Researcher: A loop tyrosine stands out in this site on the Knr4/Smi1-like domain-containing protein from Paenibacillus, amid prolines and charged side chains.

The target sequence is: MSKLITASLEALKKVIYNNKNFSIQRNLGFQLTCRFSFSKPVLLKEIKDFEAETELKLPEDYKFFLSLHNGMELYKDVEESAPHWHIFGVDEILDALEKFPTPEHVYVIAKFSETLICVNSDYVKQGRKDYLFDQSIYTSARDNGEPLNLSFELWLDRLLVSQGDQFWLWNGITPENLNKYFP

The starting minibinder, 92 residues long, is: SVRKALYKLKEQLHEIIEKLFRNPKKEGINKAAEELKAVINDLRAVVEEHFPGVSWDFDLYLDKADKMKTVEESLQVLGEVVKFIQVLVNLS

Modeller: That tyrosine is the target's Y138, and the binder meets the site with helices 1 and 4. All structures and binding changes here are computed, not measured. Each mutant is built on and compared with the incumbent, the best design so far.

Researcher: Do Y7W and K10E, both in helix 1, make a better or a worse binder?

Modeller: A far worse one, by prediction, with no reliable pose. The binder's Y7 rests on the target loop from E80 to P83, while its K10 hydrogen-bonds to target S113 and forms a salt bridge with E114. Tryptophan may fit the loop poorly, and glutamate may repel E114, but their effects can't be separated.

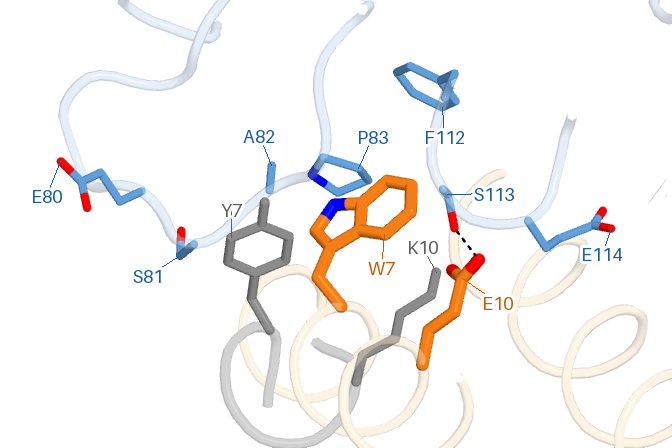
Y7W and K10E by target E80 to P83 and F112 to E114, with old side chains gray, new ones orange and target residues blue. These views use one predicted model apiece and draw its polar contacts as dashes; a bond that most other predictions lack is treated as absent in the text.

Researcher: Does I17V, also in helix 1, strengthen binding?

Modeller: Yes, predicted binding is much stronger, and this mutant becomes the incumbent. Isoleucine touches target I137 and Y138; valine, one carbon smaller, touches only Y138. Meanwhile binder H14 gains hydrogen bonds to target S113 and Y138. The smaller side chain may let the helix settle more comfortably.

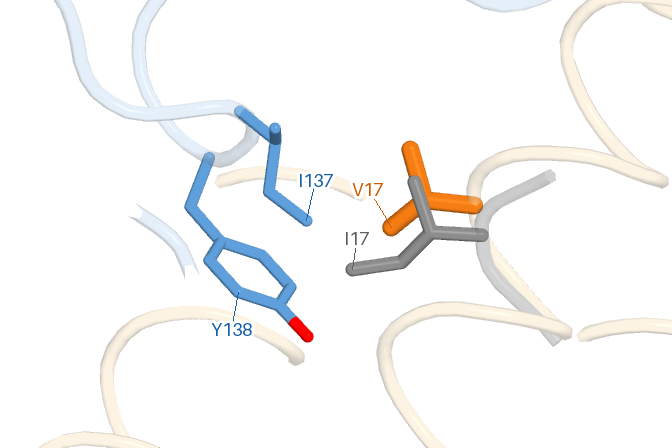
I17V beside target I137 and Y138.

Researcher: Give me a call on E72R in helix 4: keep, cut or indifferent?

Modeller: Cut; modelled binding worsens. Binder E72 forms a salt bridge with target R142, whereas arginine finds no lasting partner. Replacing an attractive charge with a repulsive one probably explains the loss.

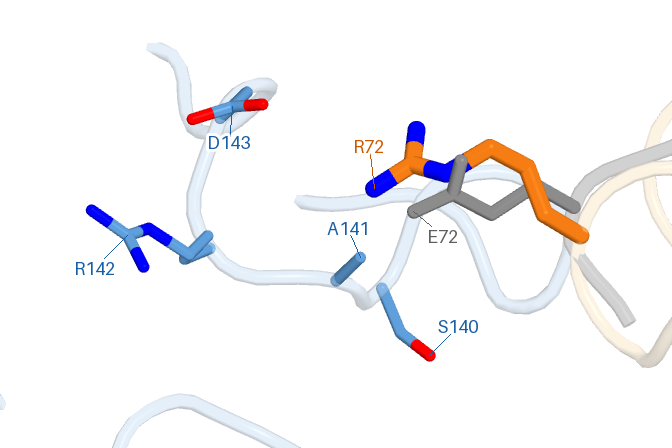
E72R near target S140, A141, R142 and D143.

Researcher: Would Y7L with F21L hurt the binder's grip?

Modeller: Yes, predicted binding falls sharply, and no dependable pose emerges. These helix 1 rings lie against separate target patches, Y7 on S81 to P83 and F21 on K99 to P101. Aromatic faces often stack well on proline, and leucine lacks such a face, though either mutation could be responsible.

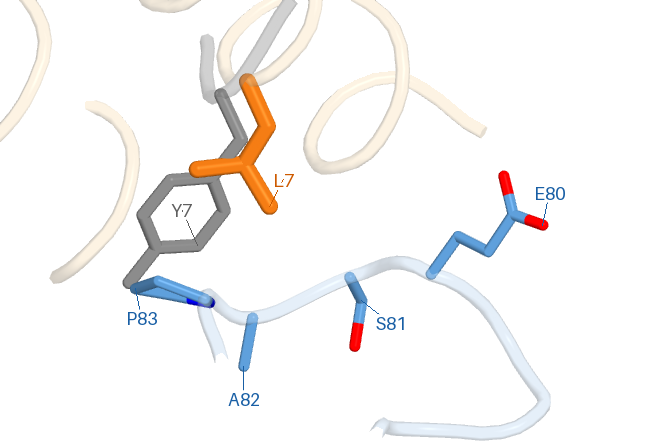
Y7L beside target E80, S81, A82 and P83.

Researcher: Is the binder better or worse with V17I and F21Q?

Modeller: Worse in the prediction, and it sits differently. The restored isoleucine touches target Y138, as valine does. Glutamine gives up phenylalanine's place on target K99 to P101 and only grazes Y138. Undoing the favorable I17V may be enough to explain this, so glutamine's own effect is uncertain.

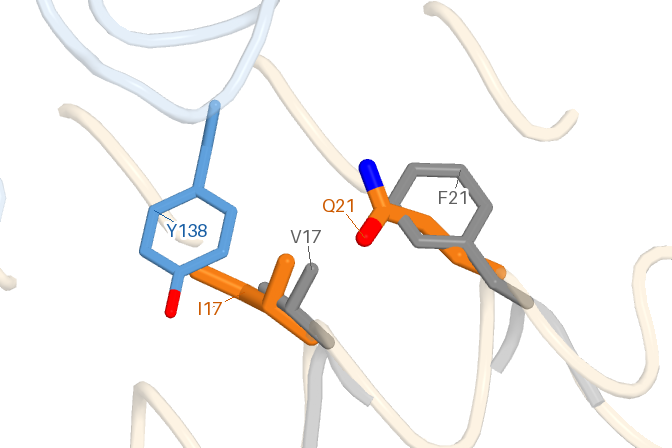
F21Q and V17I near target Y138, with the old binder laid onto the new pose.

Researcher: Does R22E, in helix 1, strengthen binding?

Modeller: No, computed binding stays about the same, and the incumbent stands. Its R22 only brushes target E98 and K99, and glutamate makes no steady contact. Such a loosely engaged position seems to tolerate either charge.

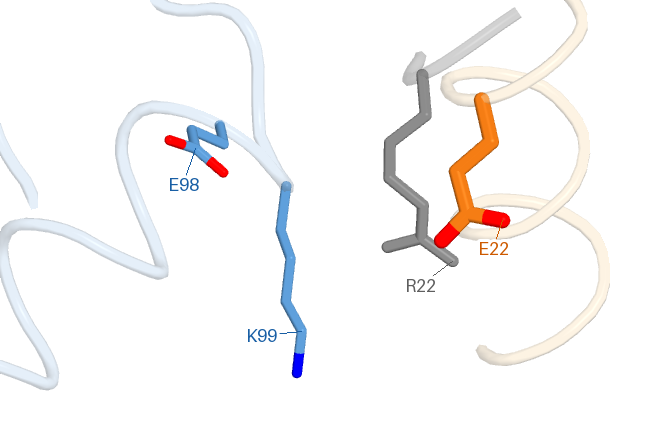
R22E beside target E98 and K99.

Researcher: Keep, cut or indifferent on K4I with F21E?

Modeller: Cut; predicted binding is far worse, and the pose changes. Early in helix 1, binder K4 lies against target S81, while isoleucine meets target F30. Glutamate loses phenylalanine's contacts with target K99 to P101 and finds no replacement. A charge may suit that patch poorly, but K4I could contribute too.

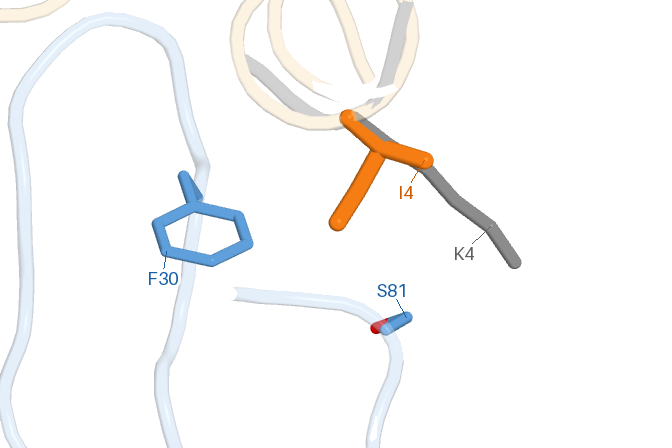
K4I near target F30 and S81, with the old binder laid onto the new pose.

Researcher: Would K4Q with L75I loosen the grip?

Modeller: No, binding is expected to hold steady, and neither mutation is carried forward. Glutamine keeps the contact with target S81 and adds a hydrogen bond to the backbone of E79. In helix 4, isoleucine touches target Y138 as leucine does. Other contacts come and go, with no clear net benefit.

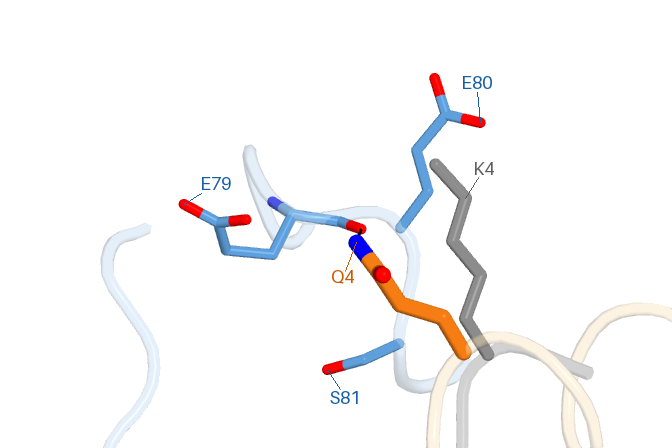
K4Q beside target E79, E80 and S81.

Researcher: Does K10N make a better or a worse binder?

Modeller: A worse one, as modelled. Asparagine preserves the hydrogen bond to target S113 but, being neutral, loses the salt bridge to E114. Binder H14 also loses its hydrogen bonds to target S113 and Y138. Lysine's charge and reach seem to matter here.

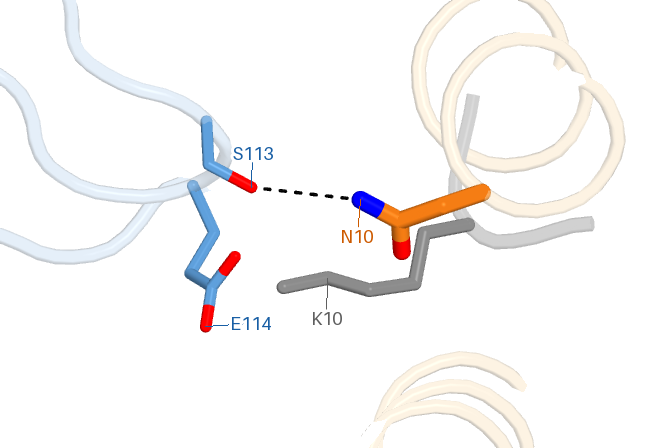
K10N beside target S113 and E114.

Researcher: Is binding any stronger with L13I in helix 1?

Modeller: No, it is predicted to weaken. Both side chains merely skim target Y138, so direct contact doesn't explain it. Binder H14 again loses its hydrogen bonds; perhaps isoleucine, branching close to the backbone, disturbs the helix next to it.

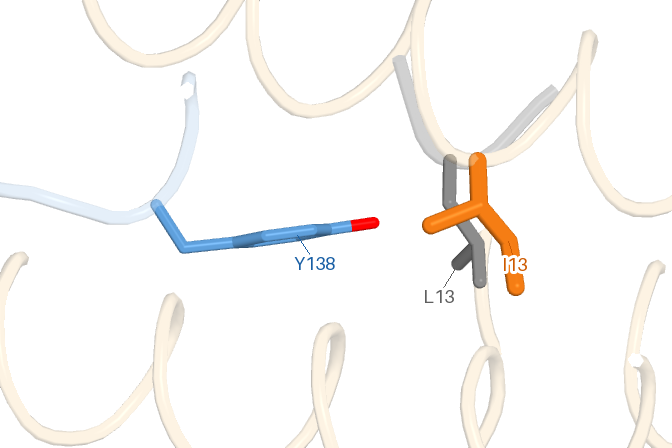
L13I near target Y138.

Researcher: What is your call on F21N?

Modeller: Keep; predicted binding improves, making this the incumbent. Phenylalanine covers target K99, F100 and P101. Asparagine still touches K99 and P101, and its amide hydrogen-bonds to the K99 backbone, which probably suits this loop edge. Binder R22 gains salt bridges to target D95 and E98, and binder V82 meets target E114. Binder H14 loses its hydrogen bonds here too, so they cannot alone decide the outcome.

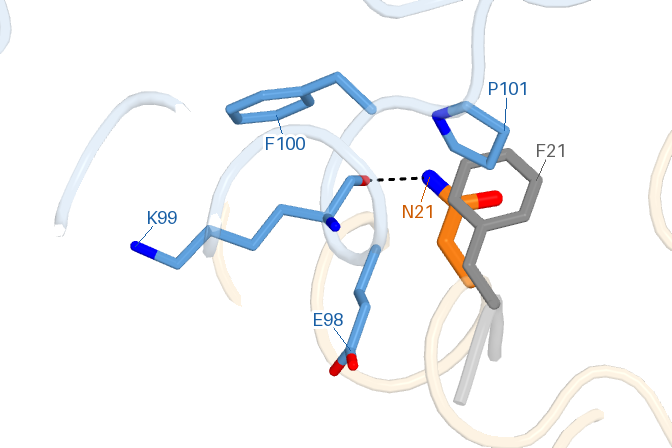
F21N beside target E98, K99, F100 and P101.

Researcher: Would E18H, in helix 1, hurt the grip?

Modeller: Yes, modelled binding weakens. Histidine still lies against target K99 and F100, but lacks glutamate's salt bridge to K99. Binder N21 also moves its hydrogen bond from the backbone of target K99 to that of E98. The lost charge pairing is a likely cause.

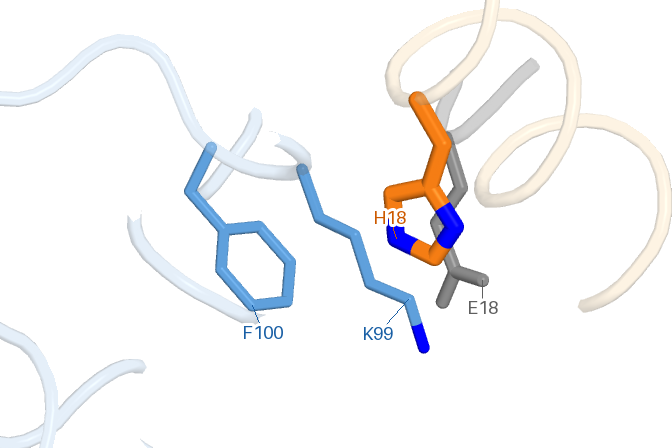
E18H beside target K99 and F100.

Researcher: Better or worse with Y7A?

Modeller: Far worse by prediction, with no trustworthy pose. Alanine's methyl group can hardly cover target S81, A82 and P83 as the ring does. Since this mutation comes alone, it points to binder Y7 as an anchor.

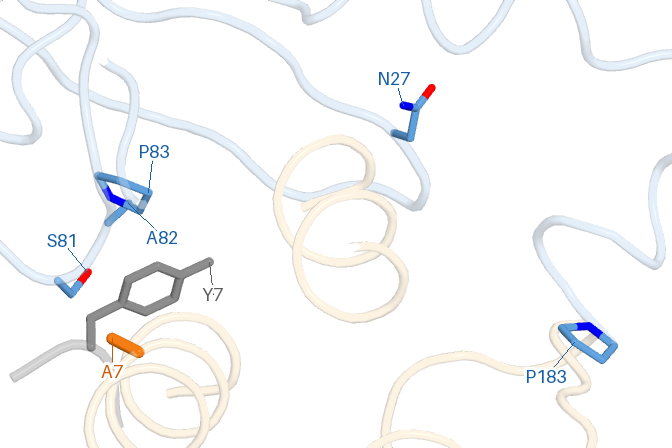
Y7A with target N27, S81, A82, P83 and P183.

Researcher: Do N21E and G79L strengthen binding?

Modeller: No, computed binding is much weaker, in a different pose. Glutamate loses asparagine's hold on target K99 and P101 and only grazes Y138. In helix 4, glycine sits just within reach of target Y138, while leucine meets S136. Glutamate cannot donate the amide's hydrogen bond, and leucine may crowd the interface; either could matter.

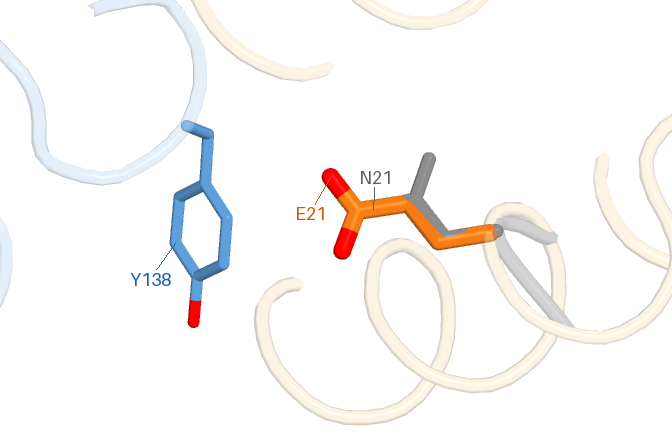
N21E near target Y138, with the old binder laid onto the new pose.

Researcher: Keep, cut or indifferent on G79A with Q86A, both in helix 4?

Modeller: Cut; predicted binding worsens greatly. Binder A79 presses on target Y138, which glycine hardly touches. Binder Q86 rests on target P183, whereas alanine only brushes Q166 and L169. The pose shifts, and binder E18 loses its salt bridge to target K99. Added bulk at 79, lost reach at 86, or both may be responsible.

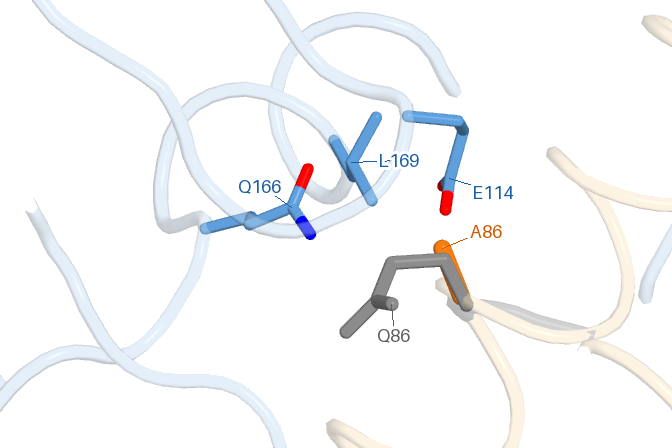
Q86A near target E114, Q166 and L169, with the old binder laid onto the new pose.

Researcher: Would V82D with V87F, in the same helix, hurt the grip?

Modeller: No, binding is predicted to improve, and this mutant becomes the incumbent. Binder V82 touches target E114 and Y138; aspartate stays against Y138 and hydrogen-bonds to it, despite E114's like charge nearby. Neither residue at binder position 87 makes steady target contact. Binder V17 gains contact with target I137, while the binder's K10 and E18 lose their hydrogen bond to S113 and salt bridge to K99, respectively. The new bond may help, but F87 could also act indirectly.

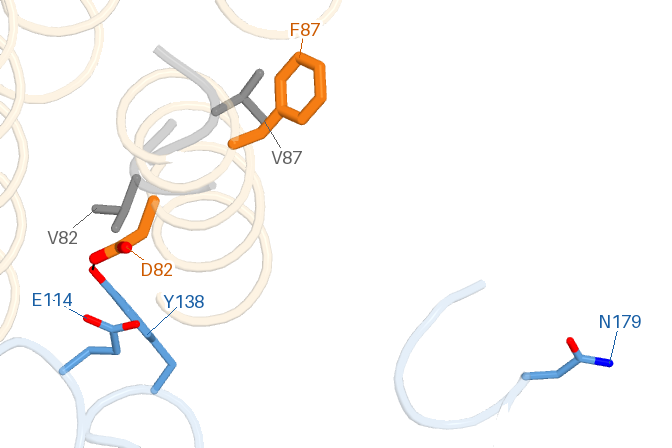
V82D and V87F with target E114, Y138 and N179.

Researcher: Do N21Y and D82F make a better or a worse binder?

Modeller: A far worse one, as modelled. Tyrosine touches target K99 and P101 without asparagine's backbone hydrogen bond, and phenylalanine touches target E114 and Y138 without aspartate's bond. Binder K10 loses its salt bridge to E114, although binder Y7 and H14 gain contacts. Together, the rings seem a poor trade for short polar side chains.

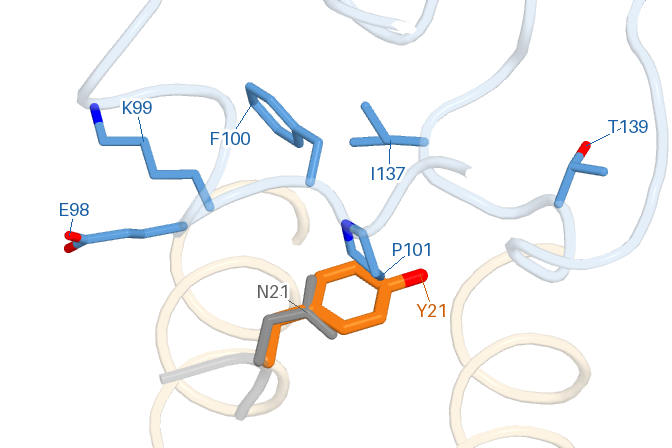
N21Y with target E98 to P101, I137 and T139.

Researcher: Which design ranks best overall?

Modeller: The one carrying I17V, F21N, V82D and V87F. It is predicted to bind far better than the start, with a confidently modelled interface.

Its sequence is: SVRKALYKLKEQLHEIVEKLNRNPKKEGINKAAEELKAVINDLRAVVEEHFPGVSWDFDLYLDKADKMKTVEESLQVLGEVDKFIQFLVNLS

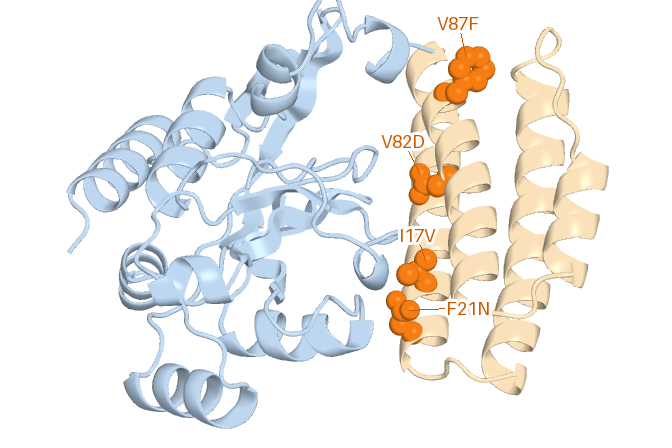
The whole final complex, with the target pale blue, the binder pale orange and side chains that differ from the start as orange spheres.

Researcher: What does this target want from a binder?

Modeller: On the binder's helix 1, the predictions favor tyrosine at 7 against the target's S81 to P83 loop, leucine at 13, a compact valine at 17 against I137 and Y138, and asparagine at 21 bonding to the K99 backbone. They also favor matching charges: binder K10 for target E114, binder E72 for target R142, and binder E18 near target K99, though that last salt bridge is absent from the best design. On helix 4, they favor aspartate at 82 beside target Y138, at least alongside binder F87.

They weigh against removing the ring at binder position 7 or giving up those charges. Glutamate at 21, anything larger than glycine at 79, and rings at both 21 and 82 also look risky, though that evidence comes from paired mutations. Binder positions 4, 22 and 75 tolerate some changes, but R22 may matter more once it pairs with target D95 and E98.